Nanobody mutants against muconolactone delta-isomerase

Target, muconolactone delta-isomerase from Pseudomonadota: MQYLVLTSLDAAAPSDVVLAGLESEHQQVRELYGASVLRQIWRREDRRGAVLLFEVTSETEVSSYPEKLPLALAGAVKVYLLVPLGPHAALAGNAN

Starting nanobody, numbered sequentially along the chain: QVQLQESGGGLVQAGGSLRLSCVASGRSIKNDPMVWFRQAPGKERKFVAAIYKGKADYAESVKGRFTISRDNAKNTVHLQMNSLKPEDTAVYYCHSRDKEDKKYYWGKGTQVTVSS

The predicted pose of the binder on its target:
Amino acid sequence: MQYLVLTSLDAAAPSDVVLAGLESEHQQVRELYGASVLRQIWRREDRRGAVLLFEVTSETEVSSYPEKLPLALAGAVKVYLLVPLGPHAALAGNAN
Amino acid sequence: QVQLQESGGGLVQAGGSLRLSCVASGRSIKNDPMVWFRQAPGKERKFVAAIYKGKADYAESVKGRFTISRDNAKNTVHLQMNSLKPEDTAVYYCHSRDKEDKKYYWGKGTQVTVSS
């Protein structure tokens, strides 16, 4: 089951909090990617934040991953959206 | 306003243990994100551990050796540090984001020195 997650950085987050957490944040993102739990991550271009694509078995499982990352636990990053995804009918059953 | 005060630092030999405390005053921190950071000499401040909404996370370098916990009755967060290494030598800072005023607060830090 795939889930789309949207996050934002708190505009008031001090740069020293963000910078202090970045190395651990990126390491843990890479670990989730290597475990095939996180399938893709994009930097948002509309504001500071990320879009993440998870492949997991439940909404309870997926909601725990972005909220356990260092910047989210520090209160600097907020999860705004969690959307379950399925195949779109325009492409479903079509290998091409 | 929240005021944070760290304690429990000191000098310890490699392999030893220390327990840090961060006592908050001004208001309850039971619903706030609480984070430990550290700053080694000549280095930038780095994430160590955090606890929020019943979830905890750790930097890879301390995972399995450090445990963060919360004592809401005493308005306190602890960092239990076991199997200490010389590279754990740093000033340890407690950090909180107050969920009501949405401001970020730092303690003054406590020194941890691990000798080889």

All structures and effects described here come from computation, and none has been confirmed by experiment.

1. The binder's lysine 55 goes to proline and tyrosine 104 to alanine, and computed binding goes down sharply. In the reference, here the starting design, Lys55 of CDR2 forms a salt bridge with target Glu67. Tyr104 of CDR3 hydrogen-bonds to target Asp10 and the Gly75 backbone while resting against Ala13, Pro14 and Val17. Neither replacement can supply those side-chain interactions, and the mutant has no reliable docked structure.

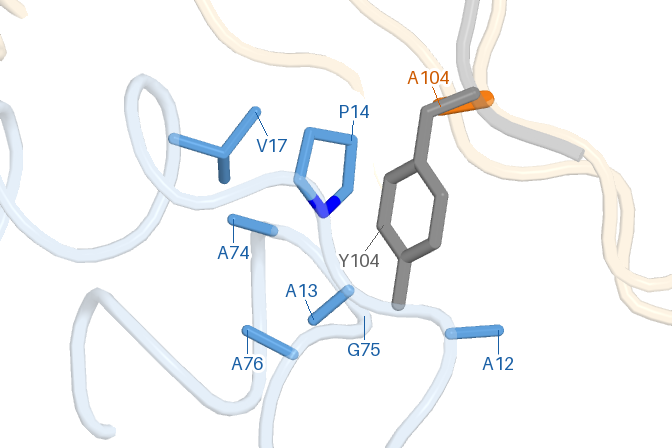
Tyrosine 104 to alanine near target Ala13, Pro14, Val17 and Gly75, with the old side chain gray, the new one orange and target residues blue. Dashes in these pictures mark polar contacts in a single prediction; the text goes by what most predictions agree on, which may be fewer bonds.

2. Proline 33 to tyrosine, alanine 50 to proline, tyrosine 58 to tryptophan and tyrosine 104 to asparagine together come out behind in the prediction. Tyr33 in CDR1 adds contact with target Leu73, and Pro50 in CDR2 with target Pro70. However, position 58 loses its backbone hydrogen bond to target Gln28, as does the side chain of binder Asp57, and Asn104 touches only target Pro14. The added packing apparently cannot make up for the lost hydrogen bonds and ring.

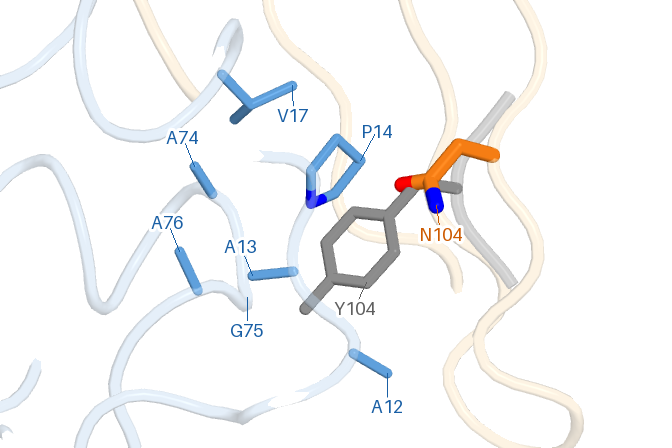
Tyrosine 104 to asparagine near target Ala13, Pro14, Val17 and Gly75.

3. With proline 33 to asparagine and arginine 97 to lysine, predicted affinity rises. Pro33 only leans on target Ala74 and Gly75, whereas the Asn33 amide hydrogen-bonds to the backbone of target Leu73. Lys97 in CDR3 preserves the arginine's salt bridge to target Asp10 and hydrogen bond to the Gly75 backbone. The new bond may explain the gain, though the mutations are not separated and binder Phe47 and Asp57 each lose a hydrogen bond. This mutant becomes the reference.

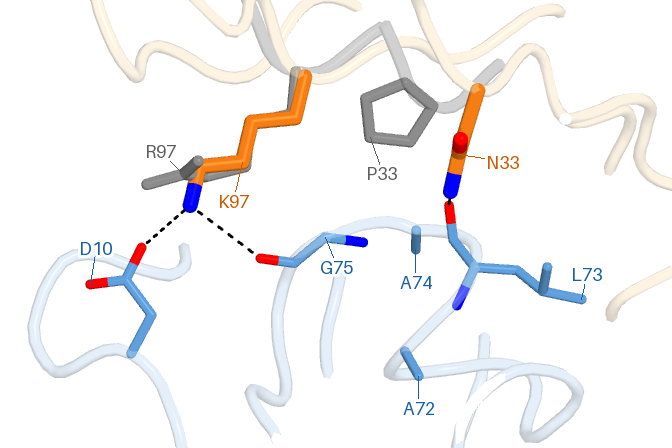
Arginine 97 to lysine and proline 33 to asparagine, with target Asp10, Leu73, Ala74 and Gly75.

4. Asparagine 33 to leucine, tyrosine 52 to leucine, lysine 53 to proline and aspartate 57 to methionine are predicted to weaken binding greatly. Leu33 cannot make the side-chain hydrogen bond to target Leu73, and Leu52 removes a ring that lies against the same residue. Lys53 only grazes target Glu67, but proline could distort CDR2, where Asp57 contacts target Lys68. The mutant's placement is too uncertain to test these explanations.

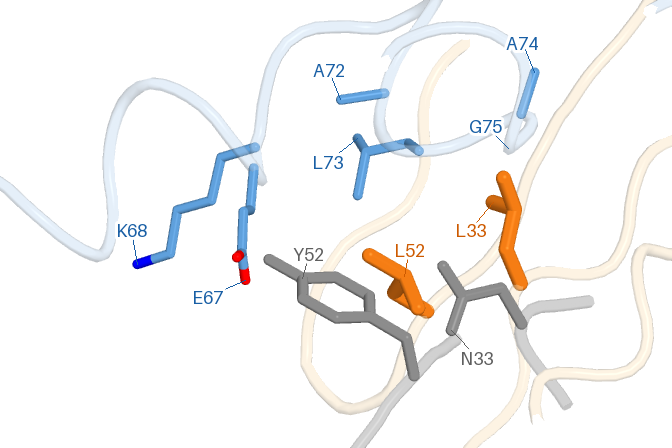
Asparagine 33 to leucine and tyrosine 52 to leucine beside target Ala72, Leu73 and Ala74.

5. Combining valine 35 to phenylalanine, lysine 53 to asparagine, aspartate 57 to glutamine and lysine 97 to alanine is predicted to be strongly deleterious. No dependable complex emerges. Ala97 has no charge to pair with target Asp10, and phenylalanine may be too bulky where Val35 meets target Leu73. The two CDR2 mutations could also contribute.

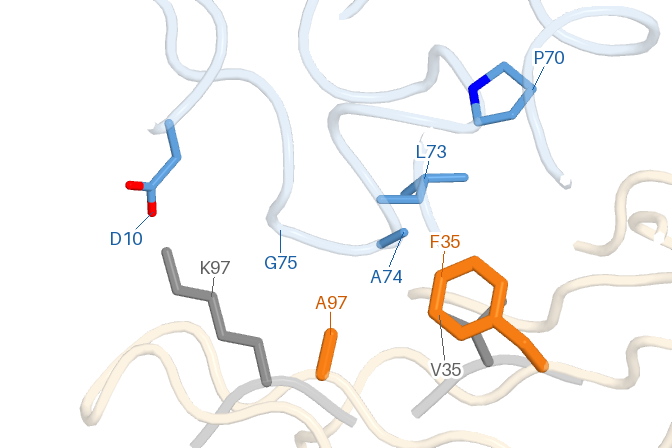
Lysine 97 to alanine and valine 35 to phenylalanine, with target Asp10, Leu73 and Gly75.

6. For asparagine 33 to serine with tyrosine 104 to arginine, predicted affinity falls steeply. The model cannot settle on a binding mode. Serine may be too short to reach the target's Leu73 backbone. Arginine could in principle pair with target Asp10, but it is a poor substitute for a ring on the nonpolar patch of Ala13, Pro14, Val17 and Ala76.

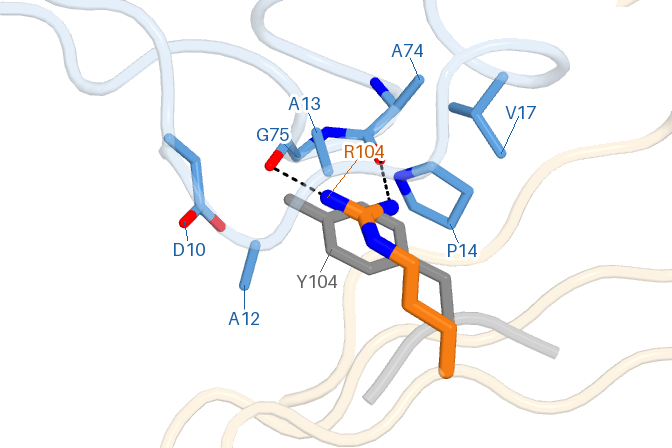
Tyrosine 104 to arginine near target Asp10, Ala13, Pro14 and Val17.

7. Tyrosine 52 to leucine plus tyrosine 104 to glutamine comes out far behind in the prediction. Two aromatic contacts are removed at once, one with target Leu73 and one with the patch around target Pro14, and the docking becomes unreliable. Glutamine can hydrogen-bond but lacks the broad face that probably helps seat Tyr104.

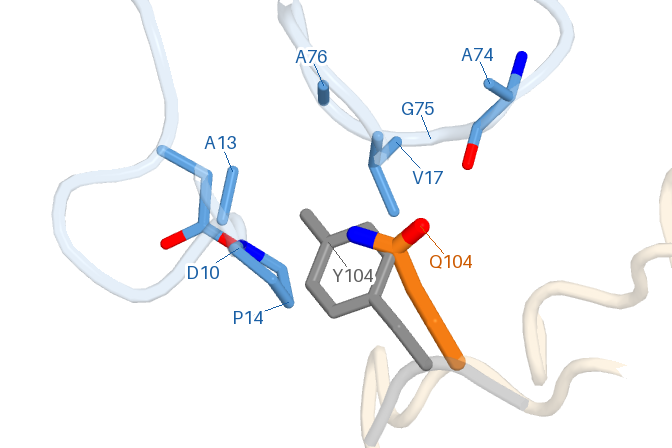
Tyrosine 104 to glutamine, overlaid on the reference pose, near target Asp10, Pro14 and Gly75.

8. Valine 35 to isoleucine, tyrosine 52 to leucine, lysine 97 to leucine and tyrosine 104 to asparagine send computed binding far down. In the reference, Lys97 and Tyr104 both bond to target Asp10 and Gly75, so replacing them probably dismantles that network. The other two mutations reshape the contact with target Leu73. No trustworthy structure is available to divide the blame.

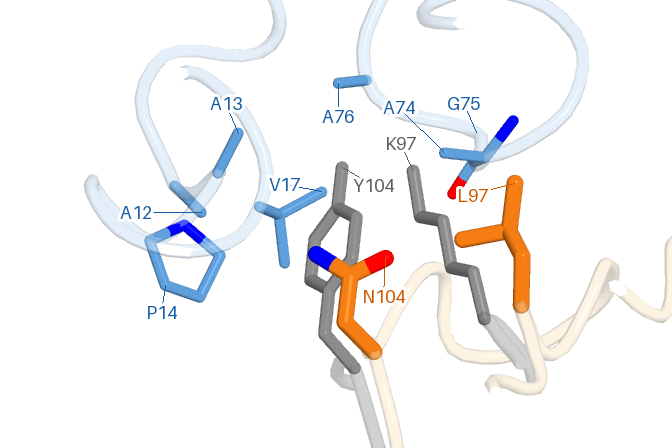
Tyrosine 104 to asparagine and lysine 97 to leucine, overlaid on the reference pose, near target Pro14, Val17 and Gly75.

9. The mutant with asparagine 33 to arginine, tyrosine 52 to threonine, aspartate 57 to alanine and tyrosine 104 to histidine is predicted to bind much more weakly. Arg33 hydrogen-bonds to the backbone of target Ala72 instead of Leu73. Thr52 scarcely reaches Leu73, while Ala57 moves onto it from target Lys68. His104 still lies against target Pro14 and Val17 but bonds to neither Asp10 nor Gly75, suggesting that the smaller ring does only part of tyrosine's job.

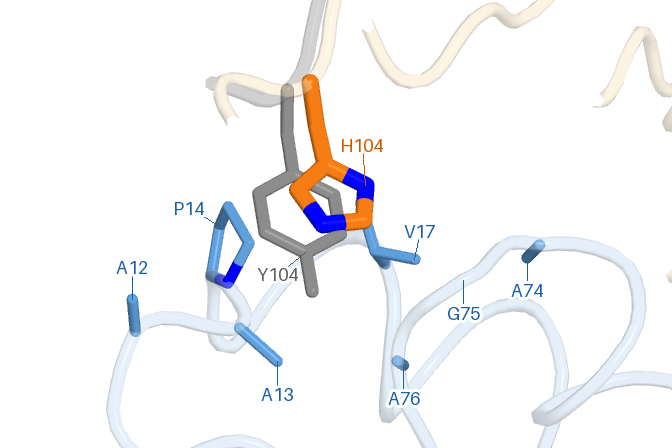
Tyrosine 104 to histidine near target Pro14, Val17 and Gly75.

10. Predicted affinity falls heavily with alanine 50 to proline, tyrosine 52 to leucine, histidine 95 to arginine and tyrosine 104 to valine. The binder finds no convincing position. Ala50 and Tyr52 normally rest on target Leu73, and His95 of CDR3 lies against target Val17 and Ala74, hydrogen-bonding to the latter's backbone. A long, charged arginine may fit poorly there, and Val104 offers neither ring nor hydroxyl.

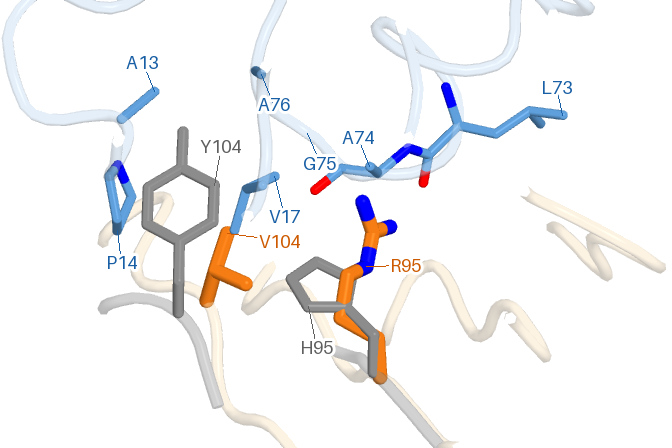
Tyrosine 104 to valine and histidine 95 to arginine, overlaid on the reference pose, near target Pro14, Val17 and Ala74.

11. Tyrosine 52 to leucine, lysine 53 to asparagine, aspartate 57 to tyrosine and tyrosine 104 to alanine are together predicted to be highly deleterious. The bound arrangement is again uncertain. Tyr57 puts a bulky ring where aspartate meets target Lys68, and Ala104 presumably leaves the patch around target Pro14 uncovered. Every Leu52 mutant so far has lost a well-defined pose, though each carries other mutations.

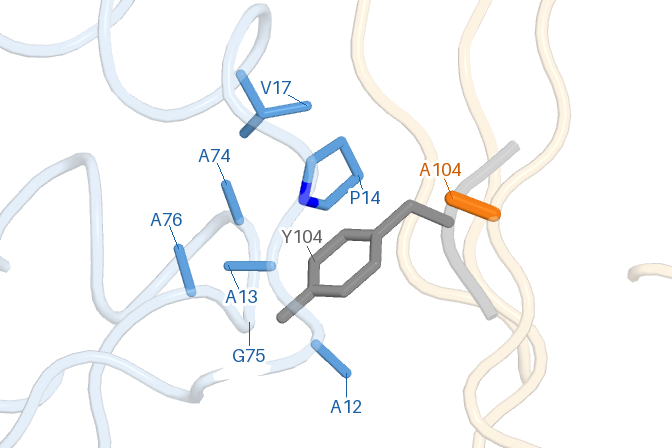
Tyrosine 104 to alanine beside target Ala13, Pro14, Val17 and Ala76.

12. When lysine 97 goes to glycine and tyrosine 104 to arginine, computed binding drops a long way. Both reference partners of target Asp10 and Gly75 are replaced, and no credible complex results. Moving the positive charge from 97 to 104 does not appear to compensate, and glycine may also loosen CDR3.

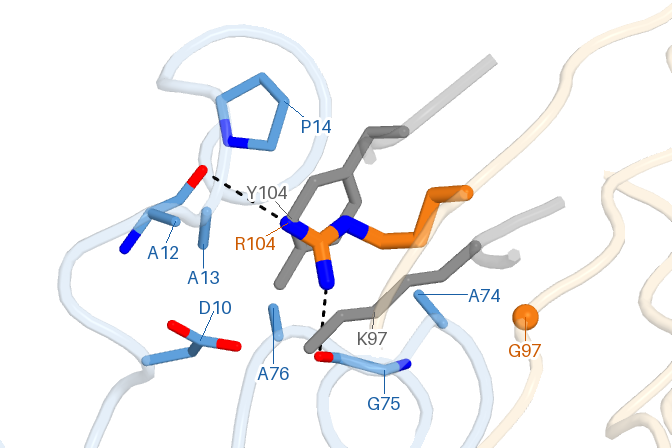
Tyrosine 104 to arginine and lysine 97 to glycine near target Asp10, Pro14 and Gly75.

13. Asparagine 33 to glutamine, valine 35 to leucine, tyrosine 52 to phenylalanine and tyrosine 104 to phenylalanine come out well behind in the prediction, by a large margin. Phe104 keeps all the tyrosine's packing but loses its hydrogen bonds to target Asp10 and Gly75, which points to a role for the hydroxyl. It is not the only suspect: Gln33 loses the bond to target Leu73, and Phe52 slips out of contact. Leu35 adds a contact with target Ala74.

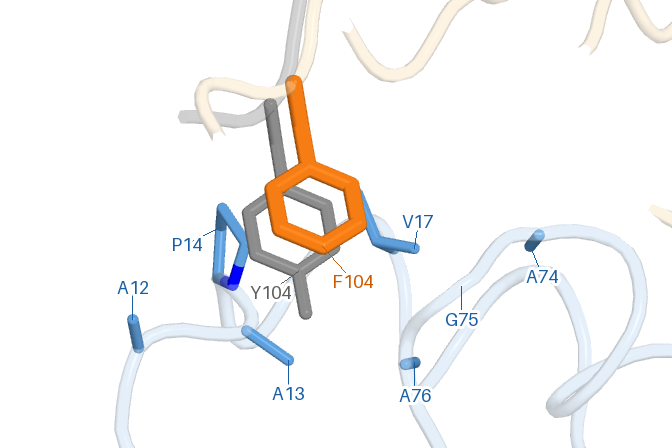
Tyrosine 104 to phenylalanine near target Ala13, Pro14, Val17 and Gly75.

14. Asparagine 31 to tyrosine, lysine 55 to tyrosine, alanine 56 to isoleucine and aspartate 57 to serine are predicted to strengthen binding. Lys55 has no persistent contact in the current reference, whereas Tyr55 lies along target Ser64, Glu67 and Lys68. Asp57 merely rests on Lys68, but the small Ser57 hydrogen-bonds to its backbone and to target Gln28. Ile56 only brushes the target, and Tyr31, like the asparagine, stays clear. Binder Asn33 also gains a bond to the target's Ala72 backbone. Positions 55 and 57 are the likeliest contributors, although neither is tested alone. All four mutations pass into the new reference.

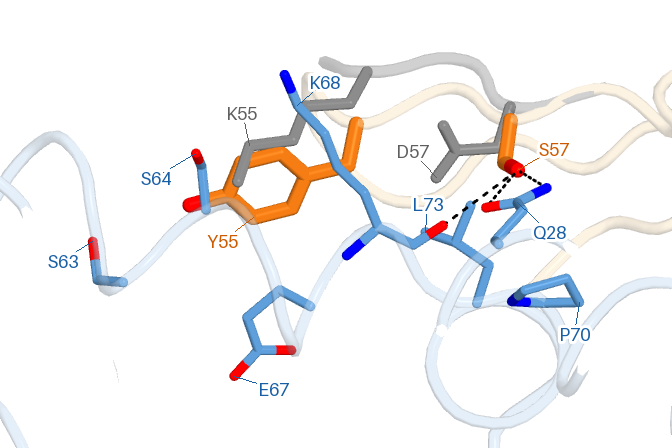
Lysine 55 to tyrosine and aspartate 57 to serine, with the old binder overlaid on the new pose, near target Gln28, Ser64, Glu67 and Lys68.

15. With serine 57 to histidine and tyrosine 104 to glutamine, predicted affinity falls drastically. The mutant cannot be placed with confidence. Histidine may be too large for the serine's position between target Gln28 and Lys68, while glutamine again removes the ring from target Pro14.

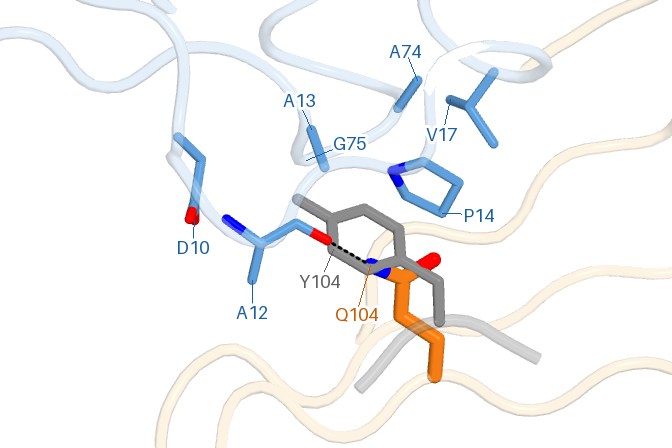
Tyrosine 104 to glutamine near target Asp10, Ala13, Pro14 and Gly75.

16. Serine 57 to methionine with tyrosine 104 to serine is predicted to weaken binding severely. The docking is unresolved. Met57 lacks a hydroxyl to offer target Gln28 and Lys68. Ser104 has one, but on a side chain probably too short to reach target Asp10 and Gly75.

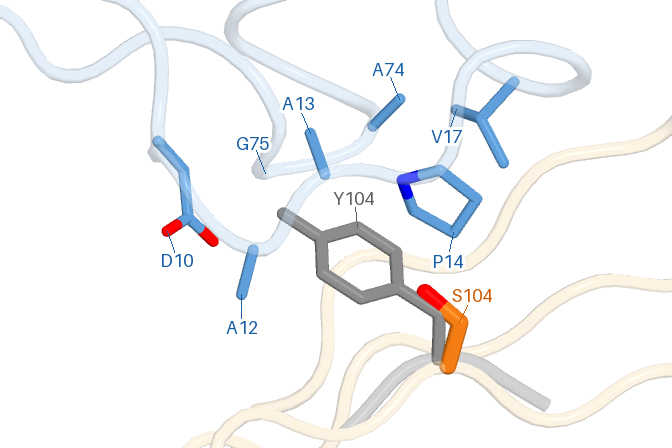
Tyrosine 104 to serine, overlaid on the reference pose, near target Asp10, Pro14 and Gly75.

17. Serine 28 to threonine and glycine 54 to glutamate are predicted to be neutral. Neither position, in CDR1 and CDR2 respectively, makes lasting contact with the target before or after, which fits the lack of effect. The reference is unchanged.

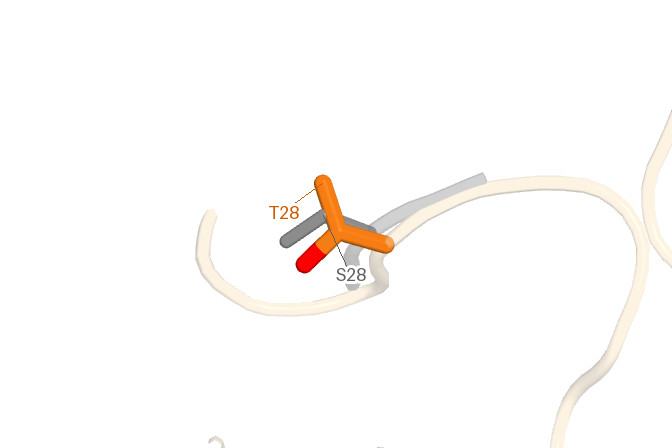
Serine 28 to threonine, with no target residue close enough to be drawn.

The best design is mutant 14, which carries Tyr31, Asn33, Tyr55, Ile56, Ser57 and Lys97. It has a confidently modelled interface and comes out far ahead of the start in the prediction.

Final sequence: QVQLQESGGGLVQAGGSLRLSCVASGRSIKYDNMVWFRQAPGKERKFVAAIYKGYISYAESVKGRFTISRDNAKNTVHLQMNSLKPEDTAVYYCHSKDKEDKKYYWGKGTQVTVSS

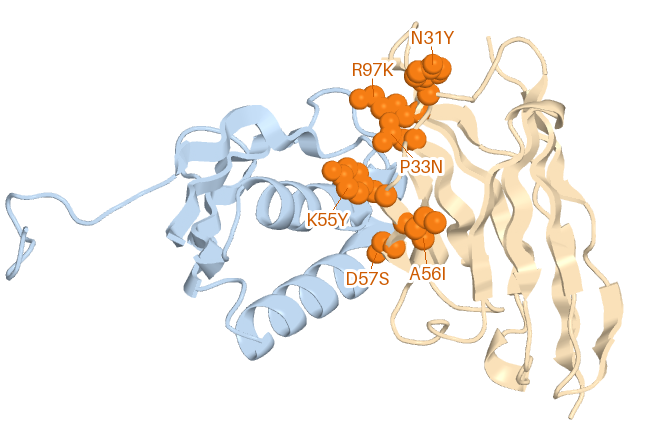
The final complex, with the target pale blue, the binder pale orange and side chains that differ from the start as orange spheres.

Against this target, the predictions favor tyrosine at binder position 104, with its ring on target Ala13 and Pro14 and hydrogen bonds to Asp10 and Gly75. Every mutant replacing it falls behind, although none changes it alone. Position 97 suits a positive side chain, lysine or arginine, facing target Asp10. The favored combination also has asparagine at 33 for the target's Ala72 and Leu73 backbone, an aromatic ring at 55 along target Glu67 and Lys68, and a small hydroxyl side chain at 57 between target Gln28 and Lys68.

The final model also uses unmutated framework residues. Binder Phe37, Phe47 and Trp106 cover the target helix running from Asp16 to Ser24, while binder Lys46 and Lys63 pair with target Glu23 and Glu31. The predictions argue against removing the charge at 97 or stripping the ring or hydroxyl from 104. More tentatively, they disfavor bulk at 35 or 57, proline in CDR2, and replacing His95 or Tyr52, though the latter has no clear contact in the final model.